The target is a DUF559 domain-containing protein from Mycobacterium.

Target sequence: MPGLRIHSDRLEEDEFTLIDGVPVTTPARTAVDLGCWHPINDAVAVIDDLLRATDAKVAEFQILAERYPGRRGIQSARNAIDLADAGAQSPKETWVRLLLIRAGLPRPQTQIPVSDEFGGSTYYLDMGWENFKVAAEYDGEQHRRDRWQYTWDIRRRETLERLGWMVIRVVVGDRPADIVSRVRAALALRQSH

Starting binder sequence: RRVRITARVDGDRVTITLYDDDDTTEVTANLQYSEERGTYIAFAYLRSADGTLYAVIVEARRR

Computed backbone of the complex, before any changes:
């Protein structure tokens, strides 16, 4: 059936290794390849996962991308690598982060630690702006929570509110424009005070 | 030495074939839909007889 596009290129010897005779690309080559071929949102999510799953650093990906200045899709790959963040714990967190960046909001910090001074617990916020104490979190409710998880969620919310945090919770089905509006409004309140 | 790469779609799978003179190498990969692009994408690596590795991307539009 017509409608197929095939893209191929050769790998350099330092861009893969053999494990039991099977070629495995380095994390850097994998990031560049996926960045060139996938739409930017998909590419960033995979690169976040590579950074989380390996000890590779973004700088290694950037350096390898410089090897291919004329390659089709290389500018999109560079953009995806620049947007990557090892702190994203799932593709949904990546999606929310990119939504906020695309809307023109300042790039959020991921995995923000918040310590309960009396409880001894440290909570990690998906993403946000520590200076304004505004966060956005993806709430991935999958099925009924057990008793411990439900209690922990309540205590976490109460602690964050007590410490002055404004947390925007994002759930499945939320409209992108509504998410952006809620976060922007929260930031505006904190910047005016 | 000439290397030619072709692809053949069968349902949600694609067979990618590398021709290297008298040798052929085949890999089957699953097409995954990209909602952002509106197309199906498969990705594979194939190794020619002389040991050269090729990265191959197949993009398919559904009819």

All structures and binding outcomes here are computed predictions, not laboratory measurements.

In the first round, where does the T39I and F43Y variant stand relative to the starting binder?

Result: Ahead of it in predicted binding. Both positions lie on strand 5 of the binder, and neither threonine nor isoleucine at 39 makes a lasting contact. F43 rests against the target's helical residues D33 and W37, whereas Y43 keeps the aromatic contact with W37 alone. These contacts do not explain the gain, and neither substitution can be credited separately. Both enter the parent sequence, the best design so far.

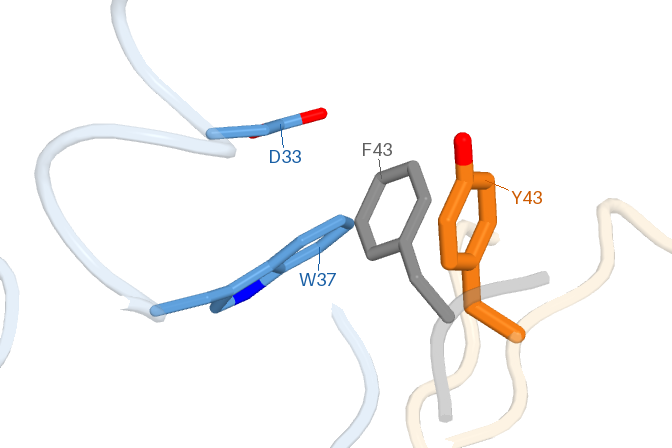
F43Y beside target D33 and W37, with the old side chain in gray, the new one in orange and target residues in blue. These views use one predicted model apiece and draw its polar contacts as dashes; the text goes by what most predictions agree on, which may be fewer bonds.

Is I57L predicted to improve on the parent sequence?

Result: Yes, it is an improvement. On binder strand 6, both residues form a backbone hydrogen bond with target H7 and lie against H7 and W37. The differences appear elsewhere: binder Y45 now leans on target D33, while binder R37 and E59 gain hydrogen bonds to the target's C36 backbone and H7, respectively. Leucine branches farther from the backbone, which may let the surrounding interface settle more closely. L57 is kept.

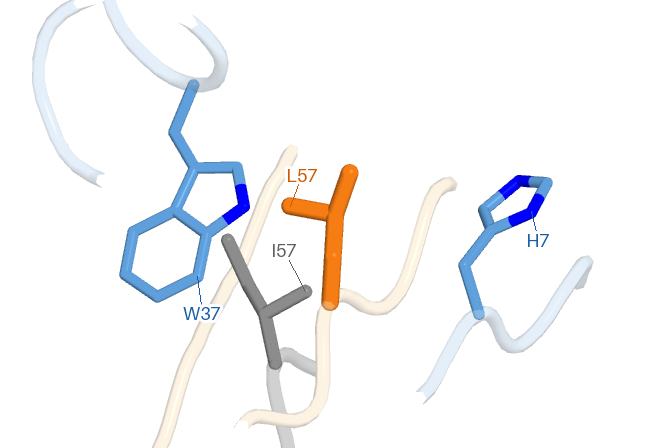
I57L with target H7 and W37.

Would you expect Q32L and V56Q to help the binder engage the target?

Result: No, they should hinder it severely, and no reliable bound arrangement is predicted. In the parent sequence, binder Q32 only grazes target H38, and V56 brushes the target strand from I6 to S8. Losing a strand-favoring valine might unsettle binder strand 6, but either substitution could be responsible. Both are dropped.

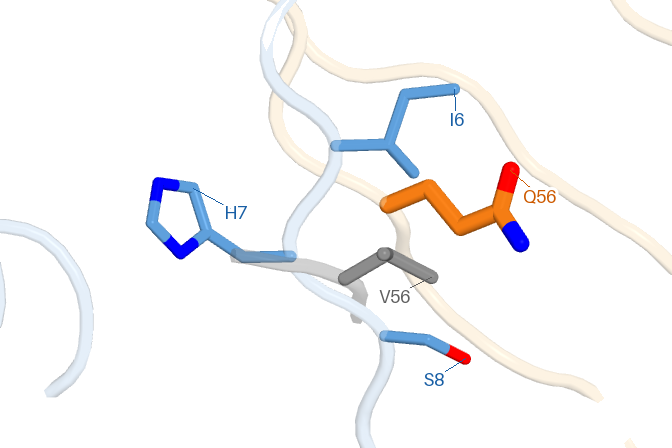
V56Q near target I6, H7 and S8.

Is binding impaired by Y45F?

Result: Yes, predicted binding is badly impaired. Binder Y45, on strand 5, nestles among target L11, T25, D33 and W37 and hydrogen-bonds to D33. Phenylalanine retains L11 and T25 and reaches P23, but loses D33 and W37. Binder E36 and R37 also lose their hydrogen bonds to the target backbone. Since only a hydroxyl is removed, its bond to D33 probably anchors the ring and the surrounding interface. Y45 stays.

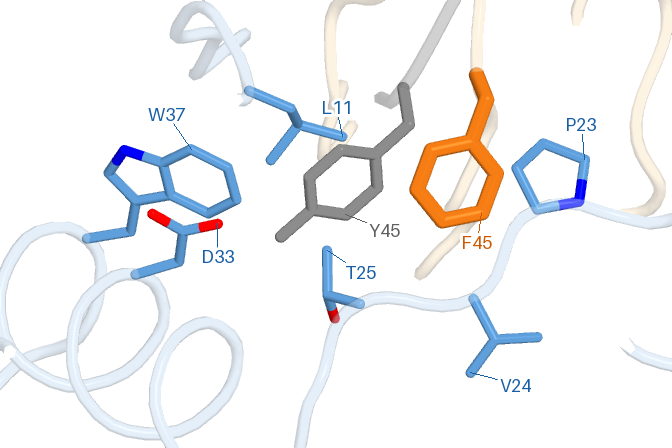
Y45F among target L11, P23, V24, T25, D33 and W37.

Where does the V9F and Y45D variant stand against the parent sequence?

Result: Far behind in the prediction, with no dependable placement on the target. Binder V9, on strand 1, had rested on target L4, where phenylalanine may be too bulky. Aspartate at 45 removes the ring and would put a negative charge near target D33. That fits the previous round, although the two effects cannot be separated. Neither substitution is retained.

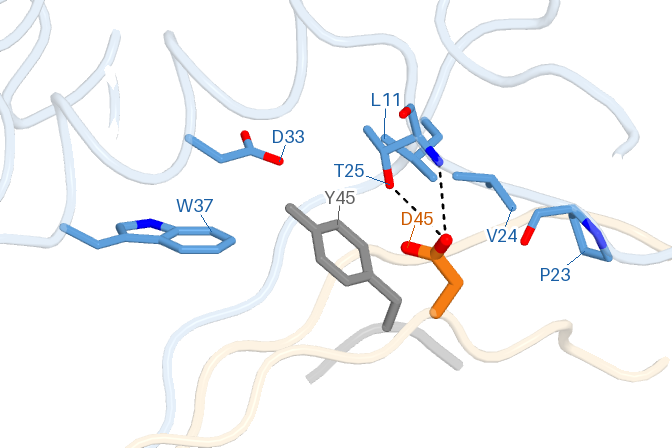
Y45D with target L11, P23, V24, T25, D33 and W37.

Are A7M and R47H together a predicted improvement?

Result: No, they are a large step backward, leaving the binder's position uncertain. The small binder A7 sits against target I6, so methionine could crowd that spot. Binder R47 only skims target L18, G21 and P23, and histidine's own effect is unknown. The parent sequence is unchanged.

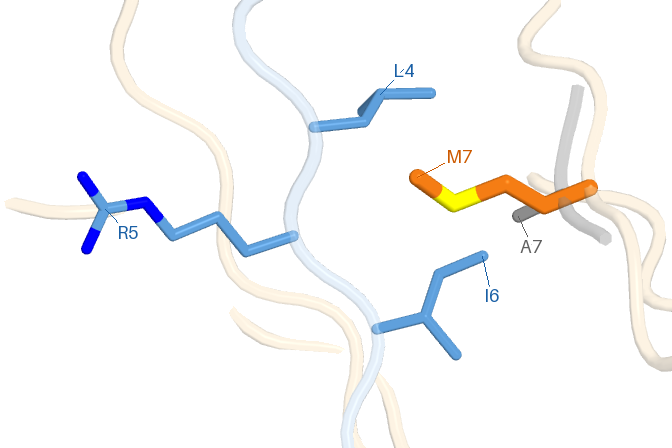
A7M near target L4, R5 and I6, with the variant laid onto the earlier design's pose.

Should Q32E and L57I help the binder engage the target?

Result: No, they are expected to hinder it. Binder E32 gives up glutamine's faint contact with target H38, while I57 keeps the same partners as leucine. Binder Y45 no longer presses on target D33, and binder E59 and E36 lose hydrogen bonds to target H7 and the I40 backbone. This partly undoes the second round, suggesting again that leucine fits better, though Q32E may contribute. Both are discarded.

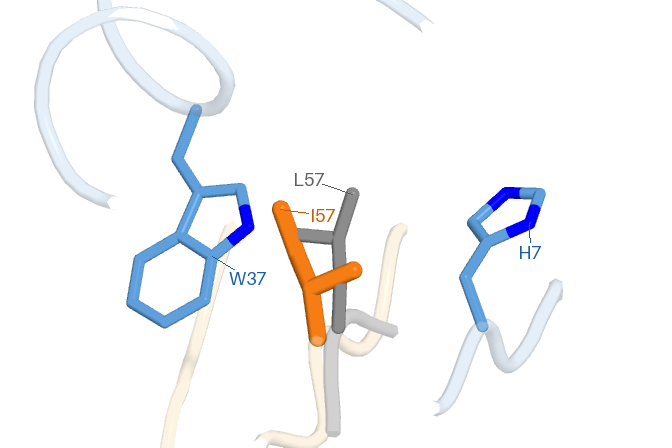
L57I with target H7 and W37.

Does V56I impair binding?

Result: No, predicted binding is preserved at about the same level. Like valine, binder I56 makes only glancing contact with target I6, H7 and S8. Both side chains are hydrophobic and suit a strand, and the extra carbon seems to add little. V56 remains.

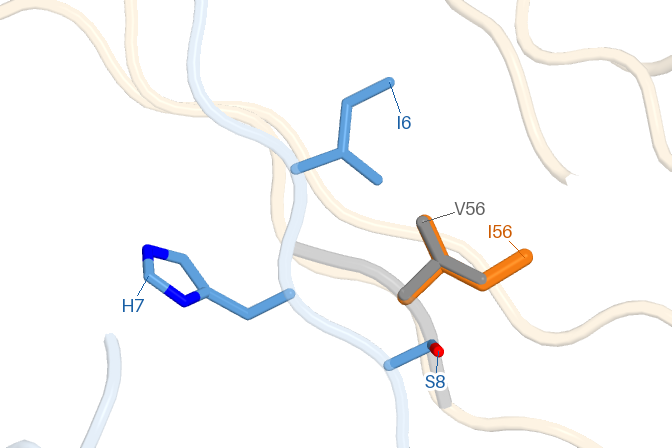
V56I beside target I6, H7 and S8.

How does the Q32F and I41V variant compare with the parent sequence?

Result: It is predicted to be about level. On binder strand 4, F32 lies against target H38 more fully than glutamine does. The shorter V41 loses isoleucine's light touch on H38 and only grazes target W37, while binder E36 gains contact with target I40. Gains and losses may cancel, or all may be minor. Neither substitution is adopted.

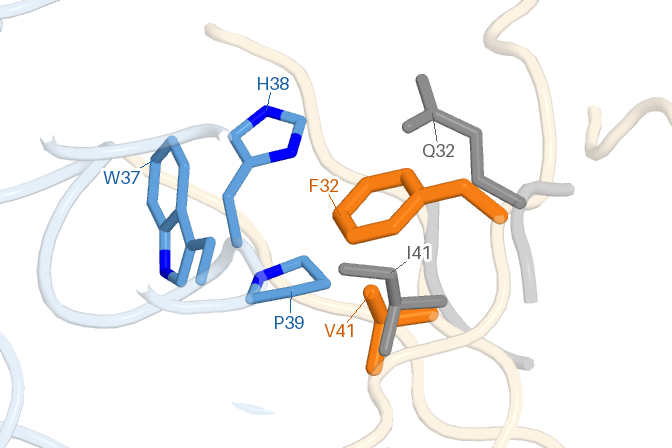
Q32F and I41V near target W37, H38 and P39.

Do V9T and T52N improve on the parent sequence?

Result: No, the two designs are roughly equal in predicted binding. Binder T9, similar in shape to valine, still meets target L4, and N52 meets target R10 as threonine does. Binder E36 loses its hydrogen bond to the target's I40 backbone at no evident cost. The parent sequence stands.

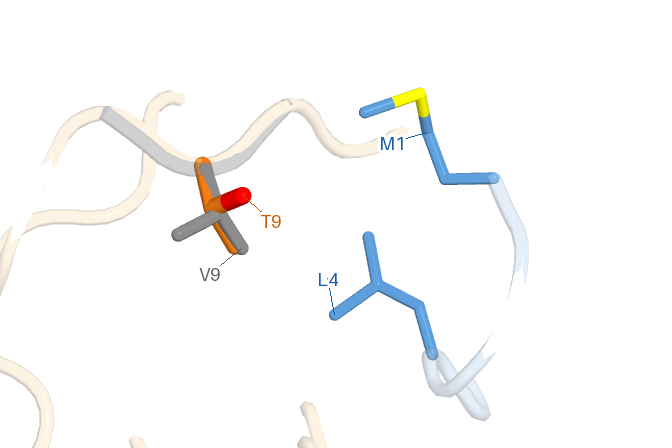
V9T near target M1 and L4, with the old binder laid onto the new pose.

Would you expect A60Y and R61D to help engagement?

Result: Yes, they should help. At the end of binder strand 6, A60 scarcely reaches target G3 and L4, whereas Y60 covers M1, G3 and L4. Binder D61 keeps arginine's backbone hydrogen bond with target G3. Binder V58 gains contact with target L4 as V9 loses it, and binder R37 loses its bond to target C36. The ring's coverage of the target's hydrophobic N-terminus is a plausible cause, but the charge reversal at 61 could also matter. Both are carried forward.

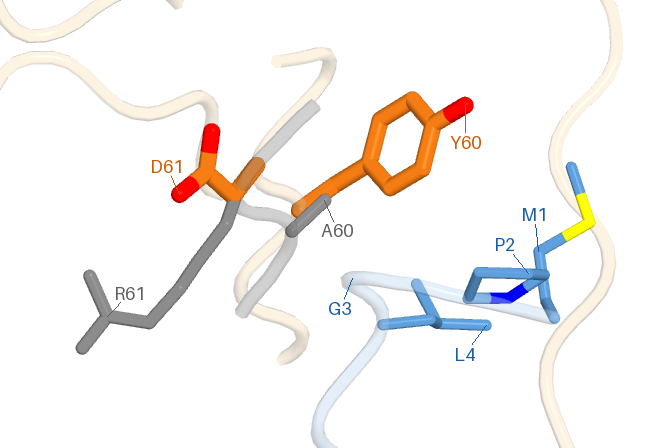
A60Y and R61D beside target M1, P2, G3 and L4.

Is binding impaired by R47M?

Result: Not at all; the prediction is that it is enhanced. In the current parent sequence, binder R47 rests on target L18 alone. Methionine spreads across target F16, L18 and P23, a nonpolar patch that probably suits a flexible, uncharged side chain better than arginine. M47 is kept.

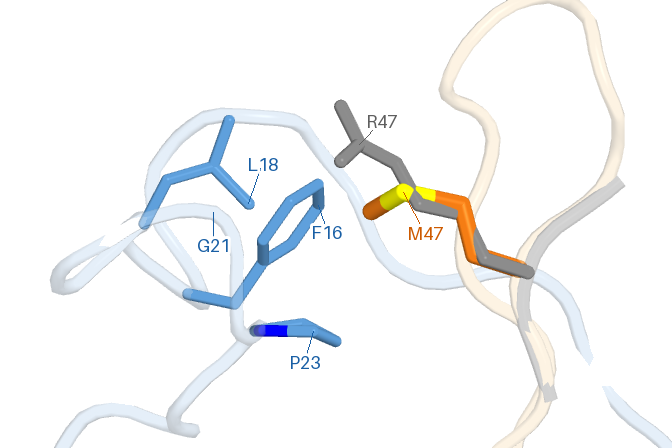
R47M with target F16, L18, G21 and P23.

Where do I5A and E59R leave the design relative to the parent sequence?

Result: Far behind in modelled binding. Binder E59 contacts and hydrogen-bonds to target H7 and forms a salt bridge with target R72. Arginine keeps only the backbone bond to target R5 and brings a positive charge close to R72. Binder M47 and L57 also lose side-chain contact with target L18 and H7, respectively. Repulsion is a likely cause, although shrinking binder I5, which has little target contact, could weaken the binder's own fold. Both are dropped.

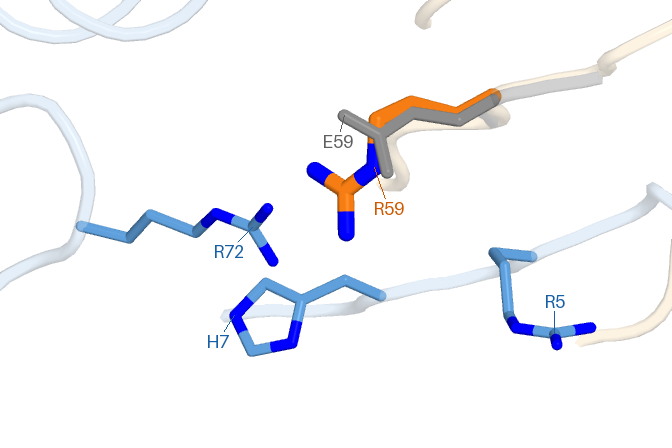
E59R near target R5, H7 and R72.

Are S34D and I41Y predicted to be an improvement?

Result: Yes, they improve on the parent sequence. Binder I41 only brushes target W37, whereas Y41 lies against the target loop at H38 and P39 and hydrogen-bonds to H38. Binder D34 meets P39 more fully than serine does, while binder E36 leaves P39 and V9 gains target M1. Tyrosine's reach and hydroxyl appear to suit this loop, but the credit cannot be divided. Both are carried forward.

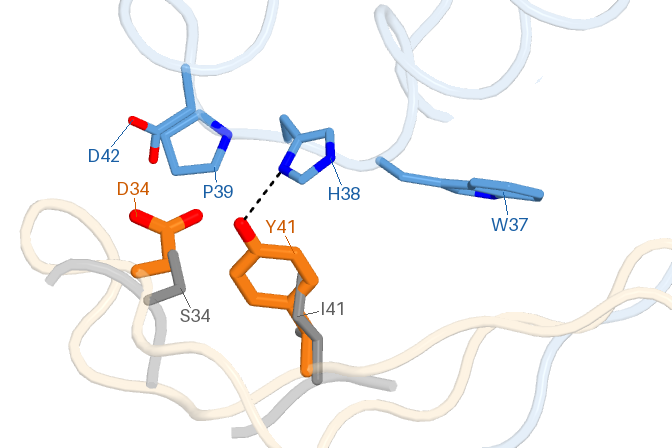
I41Y and S34D near target W37, H38, P39 and D42.

Should Y54H help the binder engage the target?

Result: No, predicted engagement seems unaffected. On binder strand 6, either ring lies against target R10, so this contact apparently does not require tyrosine. Y54 stays.

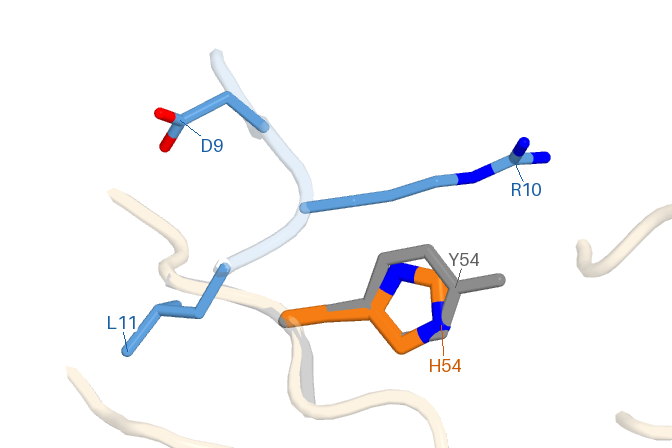
Y54H with target D9, R10 and L11.

The best design overall carries S34D, T39I, I41Y, F43Y, R47M, I57L, A60Y and R61D. It is predicted to bind far better than the starting binder, with a confidently modelled interface.

Final binder sequence: RRVRITARVDGDRVTITLYDDDDTTEVTANLQYDEERGIYYAYAYLMSADGTLYAVLVEYDRR

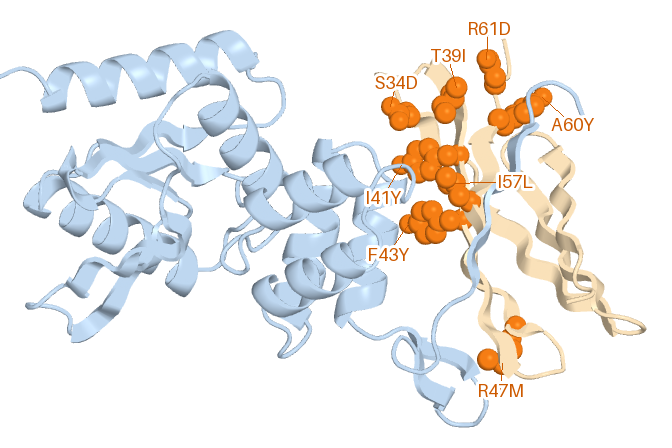
The final complex, with the target in pale blue, the binder in pale orange and side chains that differ from the start as orange spheres.

What does this target want from a binder?

The predictions favor a strand that pairs with the target's N-terminal segment, through backbone hydrogen bonds from binder positions 53, 55, 57, 59 and 61 to target L11, D9, H7, R5 and G3. The clearest side-chain preferences are tyrosine at binder 45 to bond with target D33, leucine at 57 against target H7 and W37, and methionine at 47 on target F16, L18 and P23.

Paired substitutions also support an acidic residue at binder 59 near target R72, tyrosines at 41 and 43 around target W37 to P39, and tyrosine at 60 over target M1 and L4. Binder 54 accepts either tyrosine or histidine, and 56 either valine or isoleucine.

The predictions argue against removing the hydroxyl at binder 45 or placing a positive charge at 59. Larger residues at binder 7 and 9 and glutamine at 56 also call for caution, though each is tested only alongside another substitution.